# Substitutions in a nanobody against a HARE-type helix-turn-helix protein

The target is an HTH HARE-type domain-containing protein from Mycoplasmopsis, possibly just one domain of it. The site is mostly helical, with a neighboring strand and loop.

Target sequence: MKESGGCMKTMLSIALEYISEKSKDGKNIKFNDIFKEIKANLNDKWVAEAENKNLDFKDLETNKKGELYRLLTVDSRFVHKGNNEWTIRNGFEINK

Starting nanobody: EVQLVESGGGLVQAGGSLRLSCVASGIGANTDLMAWYRQPPGNERDWVATIVFGDPYYADSVKGRFTVSRDNAKNTLYLQMNSLEPEDTATYYCWDFLNEIWGQGTLVTVSS

The target's helices present F31, N32 and a stretch from D59 to V74, the strand carries H80, and the loop carries N83 and N84. Numbering is sequential along each chain, with no antibody scheme.

All structures and outcomes here are computed predictions, not measurements. Each step changes the nanobody and is compared with the working design, the best so far.

## V52M

What does V52M do in CDR2, where valine rests on target G66, Y69 and R70 and its backbone hydrogen-bonds to R70? It is predicted to be strongly deleterious. No reliable pose emerges, perhaps because the longer side chain fits poorly in these surroundings.

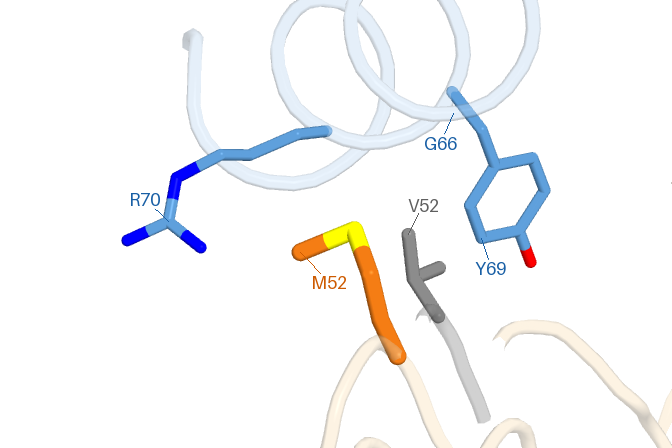
V52M beside target G66, Y69 and R70, with the old side chain gray, the new one orange and target residues blue. Each close-up shows one of several predicted models, with close polar atoms joined by dashes; the discussion ignores those that don't recur across predictions.

## T50N, F53Y and F97M

In CDR2, T50 hydrogen-bonds to target Y69 and F53 lies against T62 and N63, while CDR3's F97 meets F31, Y69 and N84. How do T50N, F53Y and F97M fare? They come out far behind in the prediction. The binder's placement becomes uncertain, and no single substitution can be blamed.

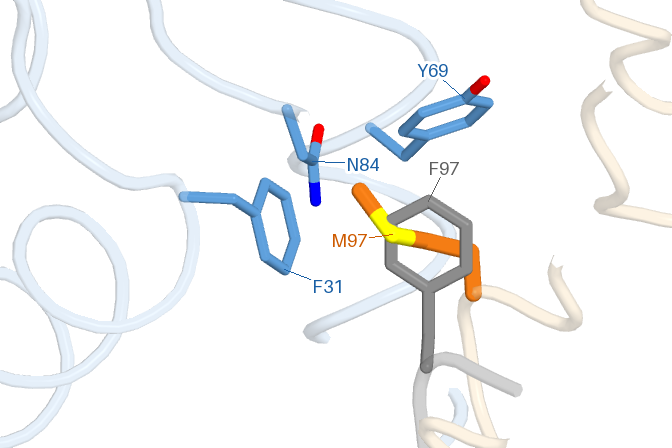
F97M with target F31, Y69 and N84.

## V52M, W95N and F97H

What if V52M comes with W95N and F97H, given that CDR3's W95 only grazes target N84? The combination is predicted to be neutral, so the start is kept. M52 contacts target Y69 and R70, N95 has no steady partner, and H97 retains F31 and Y69 while hydrogen-bonding to N84. Methionine's cost at 52 apparently depends on context.

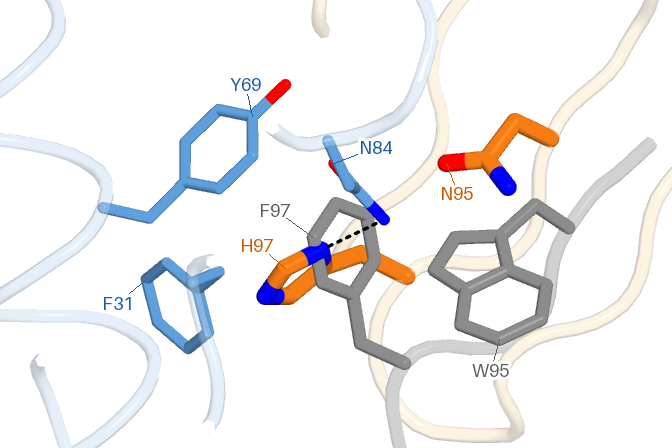
F97H and W95N near target F31, Y69 and N84.

## T50M, F53M and F97I

T50 and F97 both touch target Y69, and F53 covers T62 and N63. What about T50M, F53M and F97I? This set is computed to be favorable and becomes the working design.

The pose shifts. M50 spans target Y69, R70 and T73, M53 keeps N63, and I97 keeps Y69. In the framework, Y37 gains a hydrogen bond to target Y69, and W47 moves from H80 to T73 and V74. Broader nonpolar packing along the helix may explain the gain, which belongs to the trio as a whole.

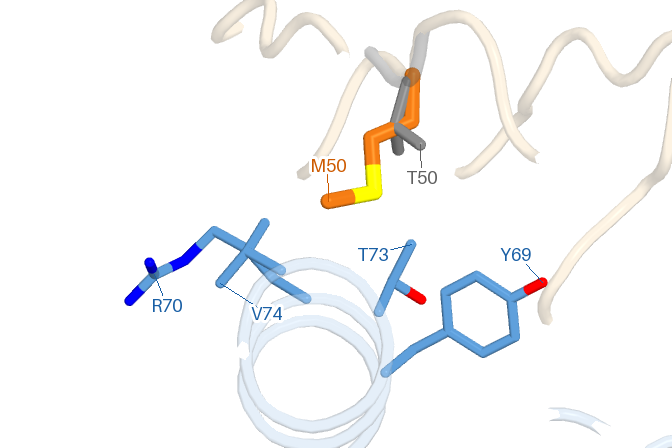
T50M with target Y69, R70, T73 and V74, the old binder laid onto the new pose.

## L33D

CDR1's L33 now only brushes target T62 and G66. How does L33D do there? It is predicted to be highly deleterious, with no dependable pose. Aspartate is costly to strip of water, and neither of those target residues offers a countercharge.

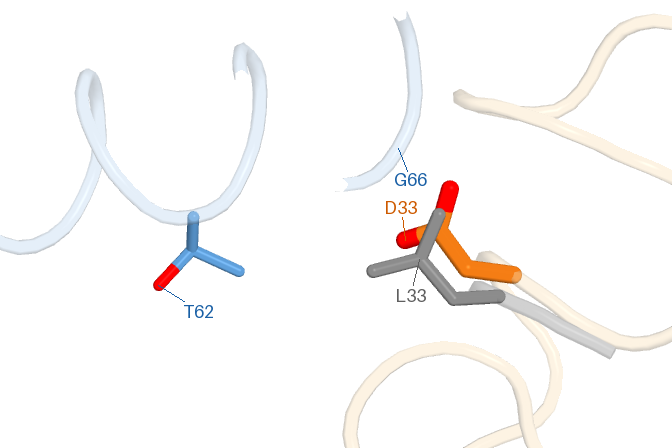
L33D beside target T62 and G66.

## Y57S, I97Y and E100M

CDR2's Y57 leans on target R70, I97 on Y69, and CDR3's E100 hydrogen-bonds to N84. Where do Y57S, I97Y and E100M lead? They come out far behind in the prediction, without a convincing complex. Lost reach, added bulk or the missing hydrogen bond could each contribute.

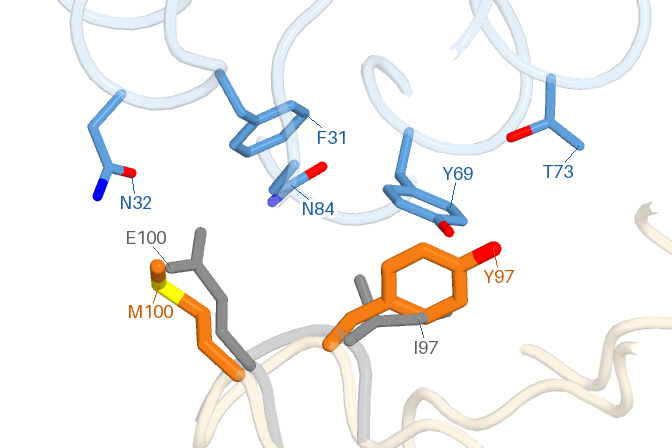
I97Y and E100M with target F31, N32, Y69, T73 and N84, the variant laid onto the earlier pose.

## Y57E

What happens when Y57E puts an acid in place of the ring against target R70? The swap is predicted to be neutral, and tyrosine stays. E57 forms a salt bridge with target R70 and touches V74, so charge pairing seems to be an even trade for aromatic packing.

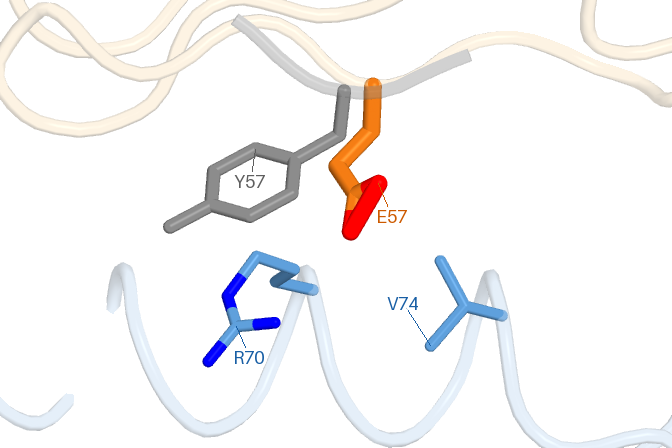
Y57E with target R70 and V74.

## E100N

E100 both contacts and hydrogen-bonds to target N84. What is the effect of E100N? It is computed to be very unfavorable, leaving the pose unresolved. Asparagine can still hydrogen-bond, so glutamate's length or charge may be what matters.

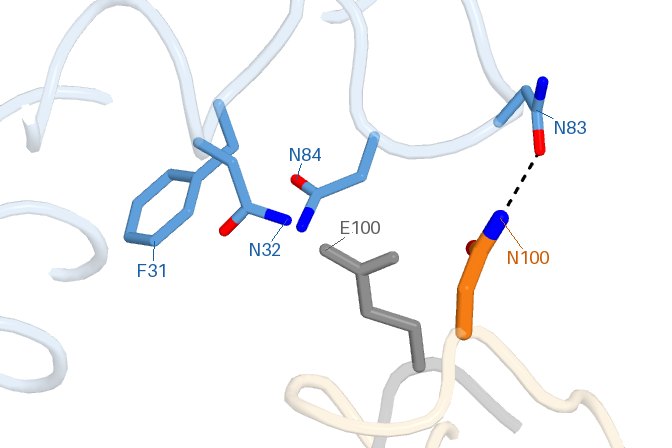
E100N near target F31, N32, N83 and N84.

## L98I

CDR3's L98 sits against target K65. Does moving a branch, as L98I does, matter? The prediction puts it far behind, with no trustworthy pose. Branching next to the backbone may suit this loop poorly.

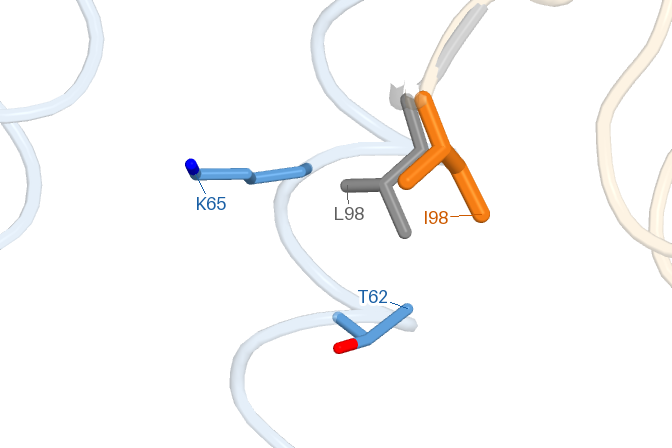
L98I with target T62 and K65, the variant laid onto the earlier pose.

## L33V

And L33V, which shortens the leucine skimming target T62 and G66? It is predicted to be strongly beneficial and is carried forward. V33 settles on target G66, and M53 extends to D59 and T62, while W95 trades packing on Y69 for N83. Glycine has no side chain, so a compact nonpolar partner plausibly lets the surfaces close up.

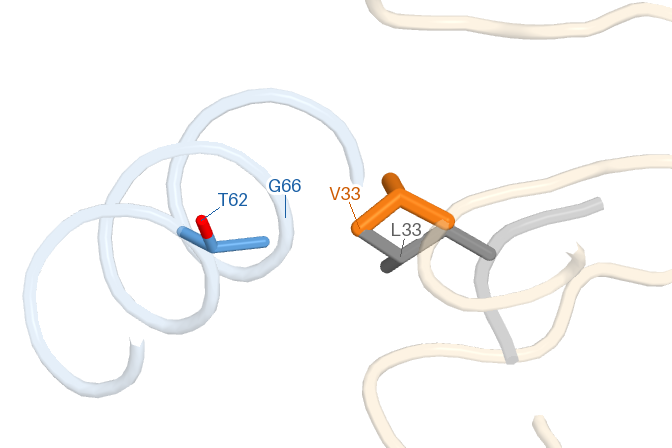
L33V beside target T62 and G66.

## V33F, M50T and M53L

V33 touches target G66, M50 touches Y69 and R70, and M53 reaches D59, T62 and N63. What follows from V33F, M50T and M53L? Together they are computed to be unfavorable.

The pose moves. F33 meets target T62, K65 and G66, T50 hydrogen-bonds to Y69, and L53 holds only T62. Y37 loses its bond to target Y69, and W47 leaves T73 and V74. Giving up this helix coverage may outweigh the new contacts.

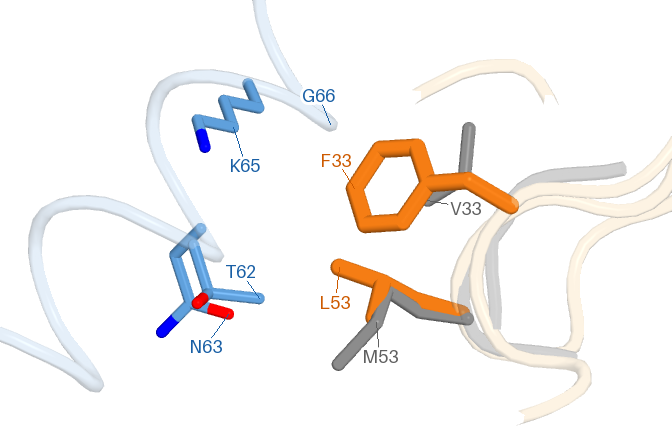
M53L and V33F with target T62, N63, K65 and G66, the old binder laid onto the new pose.

## M34A

CDR1's M34 has no steady target contact, so what does M34A change? It is predicted to be severely deleterious. A34 makes no contact either, yet M53 loses target D59 and T62, and I97 loses a backbone hydrogen bond to N84. This position usually faces the nanobody core, so methionine probably supports the loops from within.

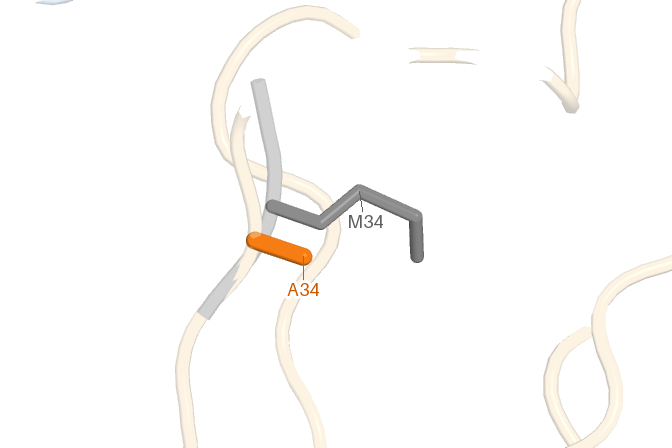
M34A, with no target residue close enough to draw.

## M50D

M50 lies across target Y69 and R70. How does M50D play out? It comes out far behind in the prediction, and no clear pose is found. Despite the nearby arginine, a short, charged side chain is likely a poor replacement for methionine's packing.

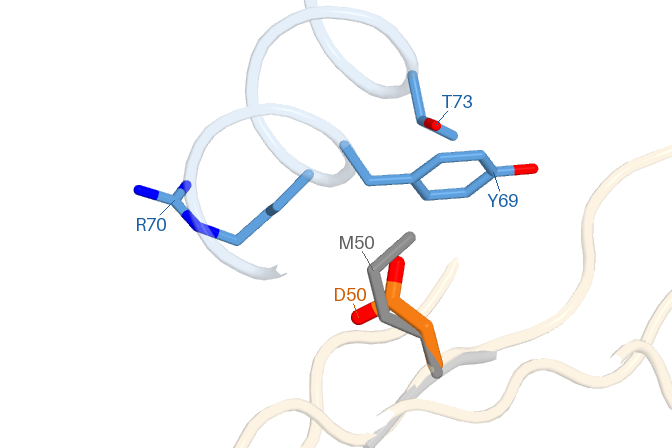
M50D with target Y69, R70 and T73, the variant laid onto the earlier pose.

## V52I

V52 now contacts only target G66. What does the extra carbon of V52I do? It is computed to be favorable and joins the working design. I52 keeps target G66 and adds R70, apparently gaining reach while preserving valine's branched shape.

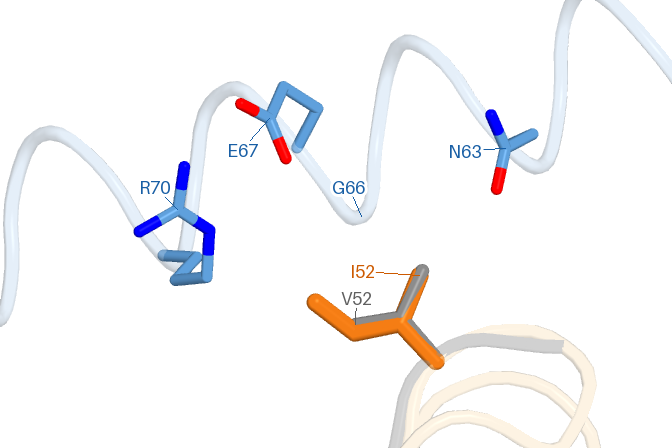
V52I with target N63, G66, E67 and R70.

## I52V, L98I and E100I

I52 contacts target G66 and R70, L98 contacts K65, and E100 contacts N84. What comes of I52V, L98I and E100I? The set is predicted to be strongly deleterious. V52 loses target R70, I98 touches T62 and K65, and I100 only skims N32 and N84. Earlier single substitutions favored I52 and L98, so E100I's share is unclear.

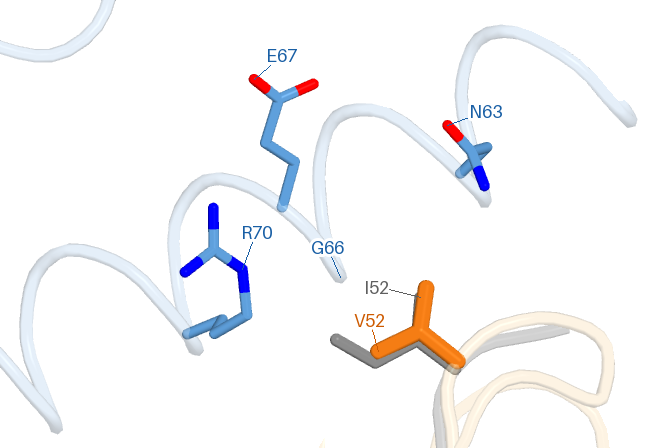
I52V with target N63, G66, E67 and R70.

## V33F, I52F and L98H

V33 now grazes target T62 and G66, I52 rests on G66 and R70, and L98 on K65. How do three rings, V33F, I52F and L98H, fare? They fall far behind in the prediction. F52 keeps both partners, but F33 and H98 find no steady ones, and M53 loses target D59 and T62. Framework E44 gains a salt bridge to target K81, which seemingly cannot offset the thinner helix contact.

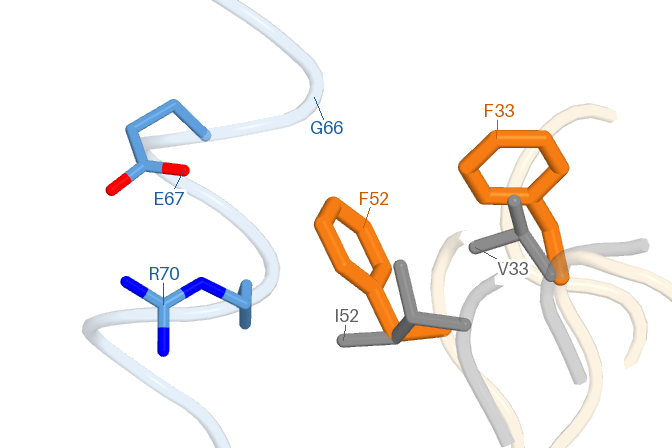
I52F and V33F with target G66, E67 and R70, the old binder laid onto the new pose.

## L98F

What does L98F alone do to the contact with target K65? The substitution is computed to be unfavorable. F98 touches target K65 and G66, but I52 loses R70 and M53 loses D59. The ring may nudge CDR2 away from the helix.

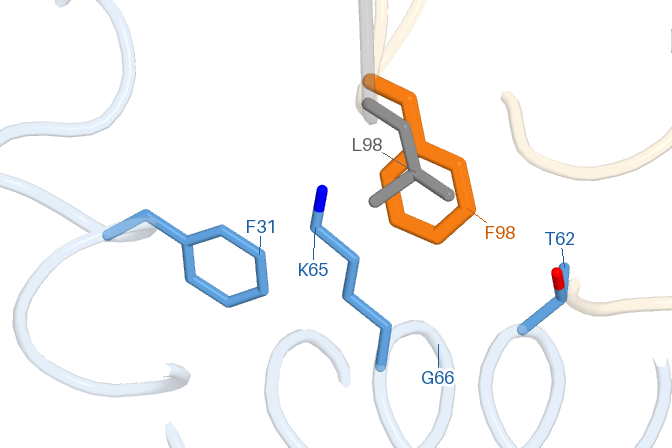
L98F with target F31, T62, K65 and G66.

## M50I, I52L and M53T

Between them, M50, I52 and M53 line the target helix from D59 to T73. What results from M50I, I52L and M53T? They are predicted to be highly deleterious. Neither I50 nor L52 reaches target R70, and T53 makes only a hydrogen bond to N63. The combined loss of packing is the likely cause.

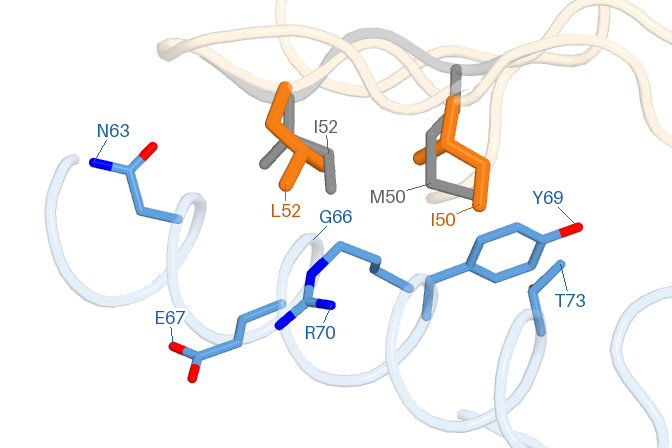
M50I and I52L with target N63, G66, E67, Y69, R70 and T73.

## V33F

V33 lightly touches target T62 and G66. What does V33F do by itself? It comes out behind in the prediction. F33 presses on both, but I52 loses target R70 and M53 loses D59 and T62. Bulk here seems to cost the neighbors their contacts.

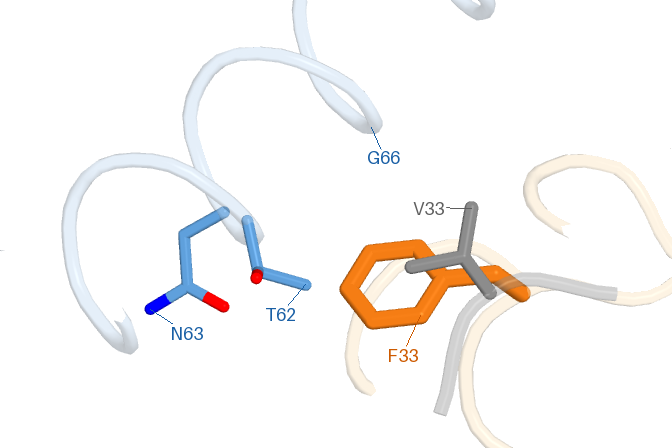
V33F with target T62, N63 and G66.

## What this target wants

The best design carries L33V, T50M, V52I, F53M and F97I. It comes out far ahead of the start in the prediction, with a confidently modelled interface.

Final nanobody: EVQLVESGGGLVQAGGSLRLSCVASGIGANTDVMAWYRQPPGNERDWVAMIIMGDPYYADSVKGRFTVSRDNAKNTLYLQMNSLEPEDTATYYCWDILNEIWGQGTLVTVSS

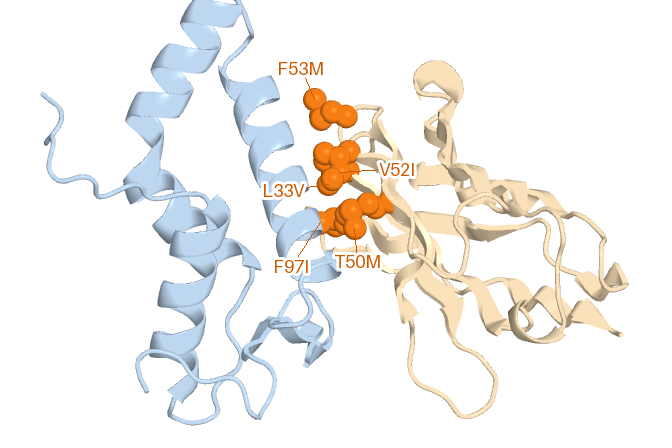
The final complex, target pale blue and binder pale orange, with side chains that differ from the start as orange spheres.

The predictions favor nonpolar side chains fitted along the target helix. Binder position 33 does best with compact valine near target G66, and 52 with isoleucine across G66 and R70. M50 covers target Y69, R70 and T73, M53 covers D59, T62 and N63, and I97 meets Y69, though these three were gained only together. Binder L98 suits target K65, and either tyrosine or glutamate at 57 serves R70.

Around them, binder Y37 and W95 hydrogen-bond to target Y69, and W47 rests on T73 and V74. Binder W95, E100, W102 and the I97 backbone hold the target's N83–N84 loop.

The predictions disfavor aspartate at binder positions 33 and 50, phenylalanine at 33 and 98, isoleucine at 98, asparagine at 100 and alanine at 34. An added contact appears worthwhile only if the neighboring residues keep their hold on the helix.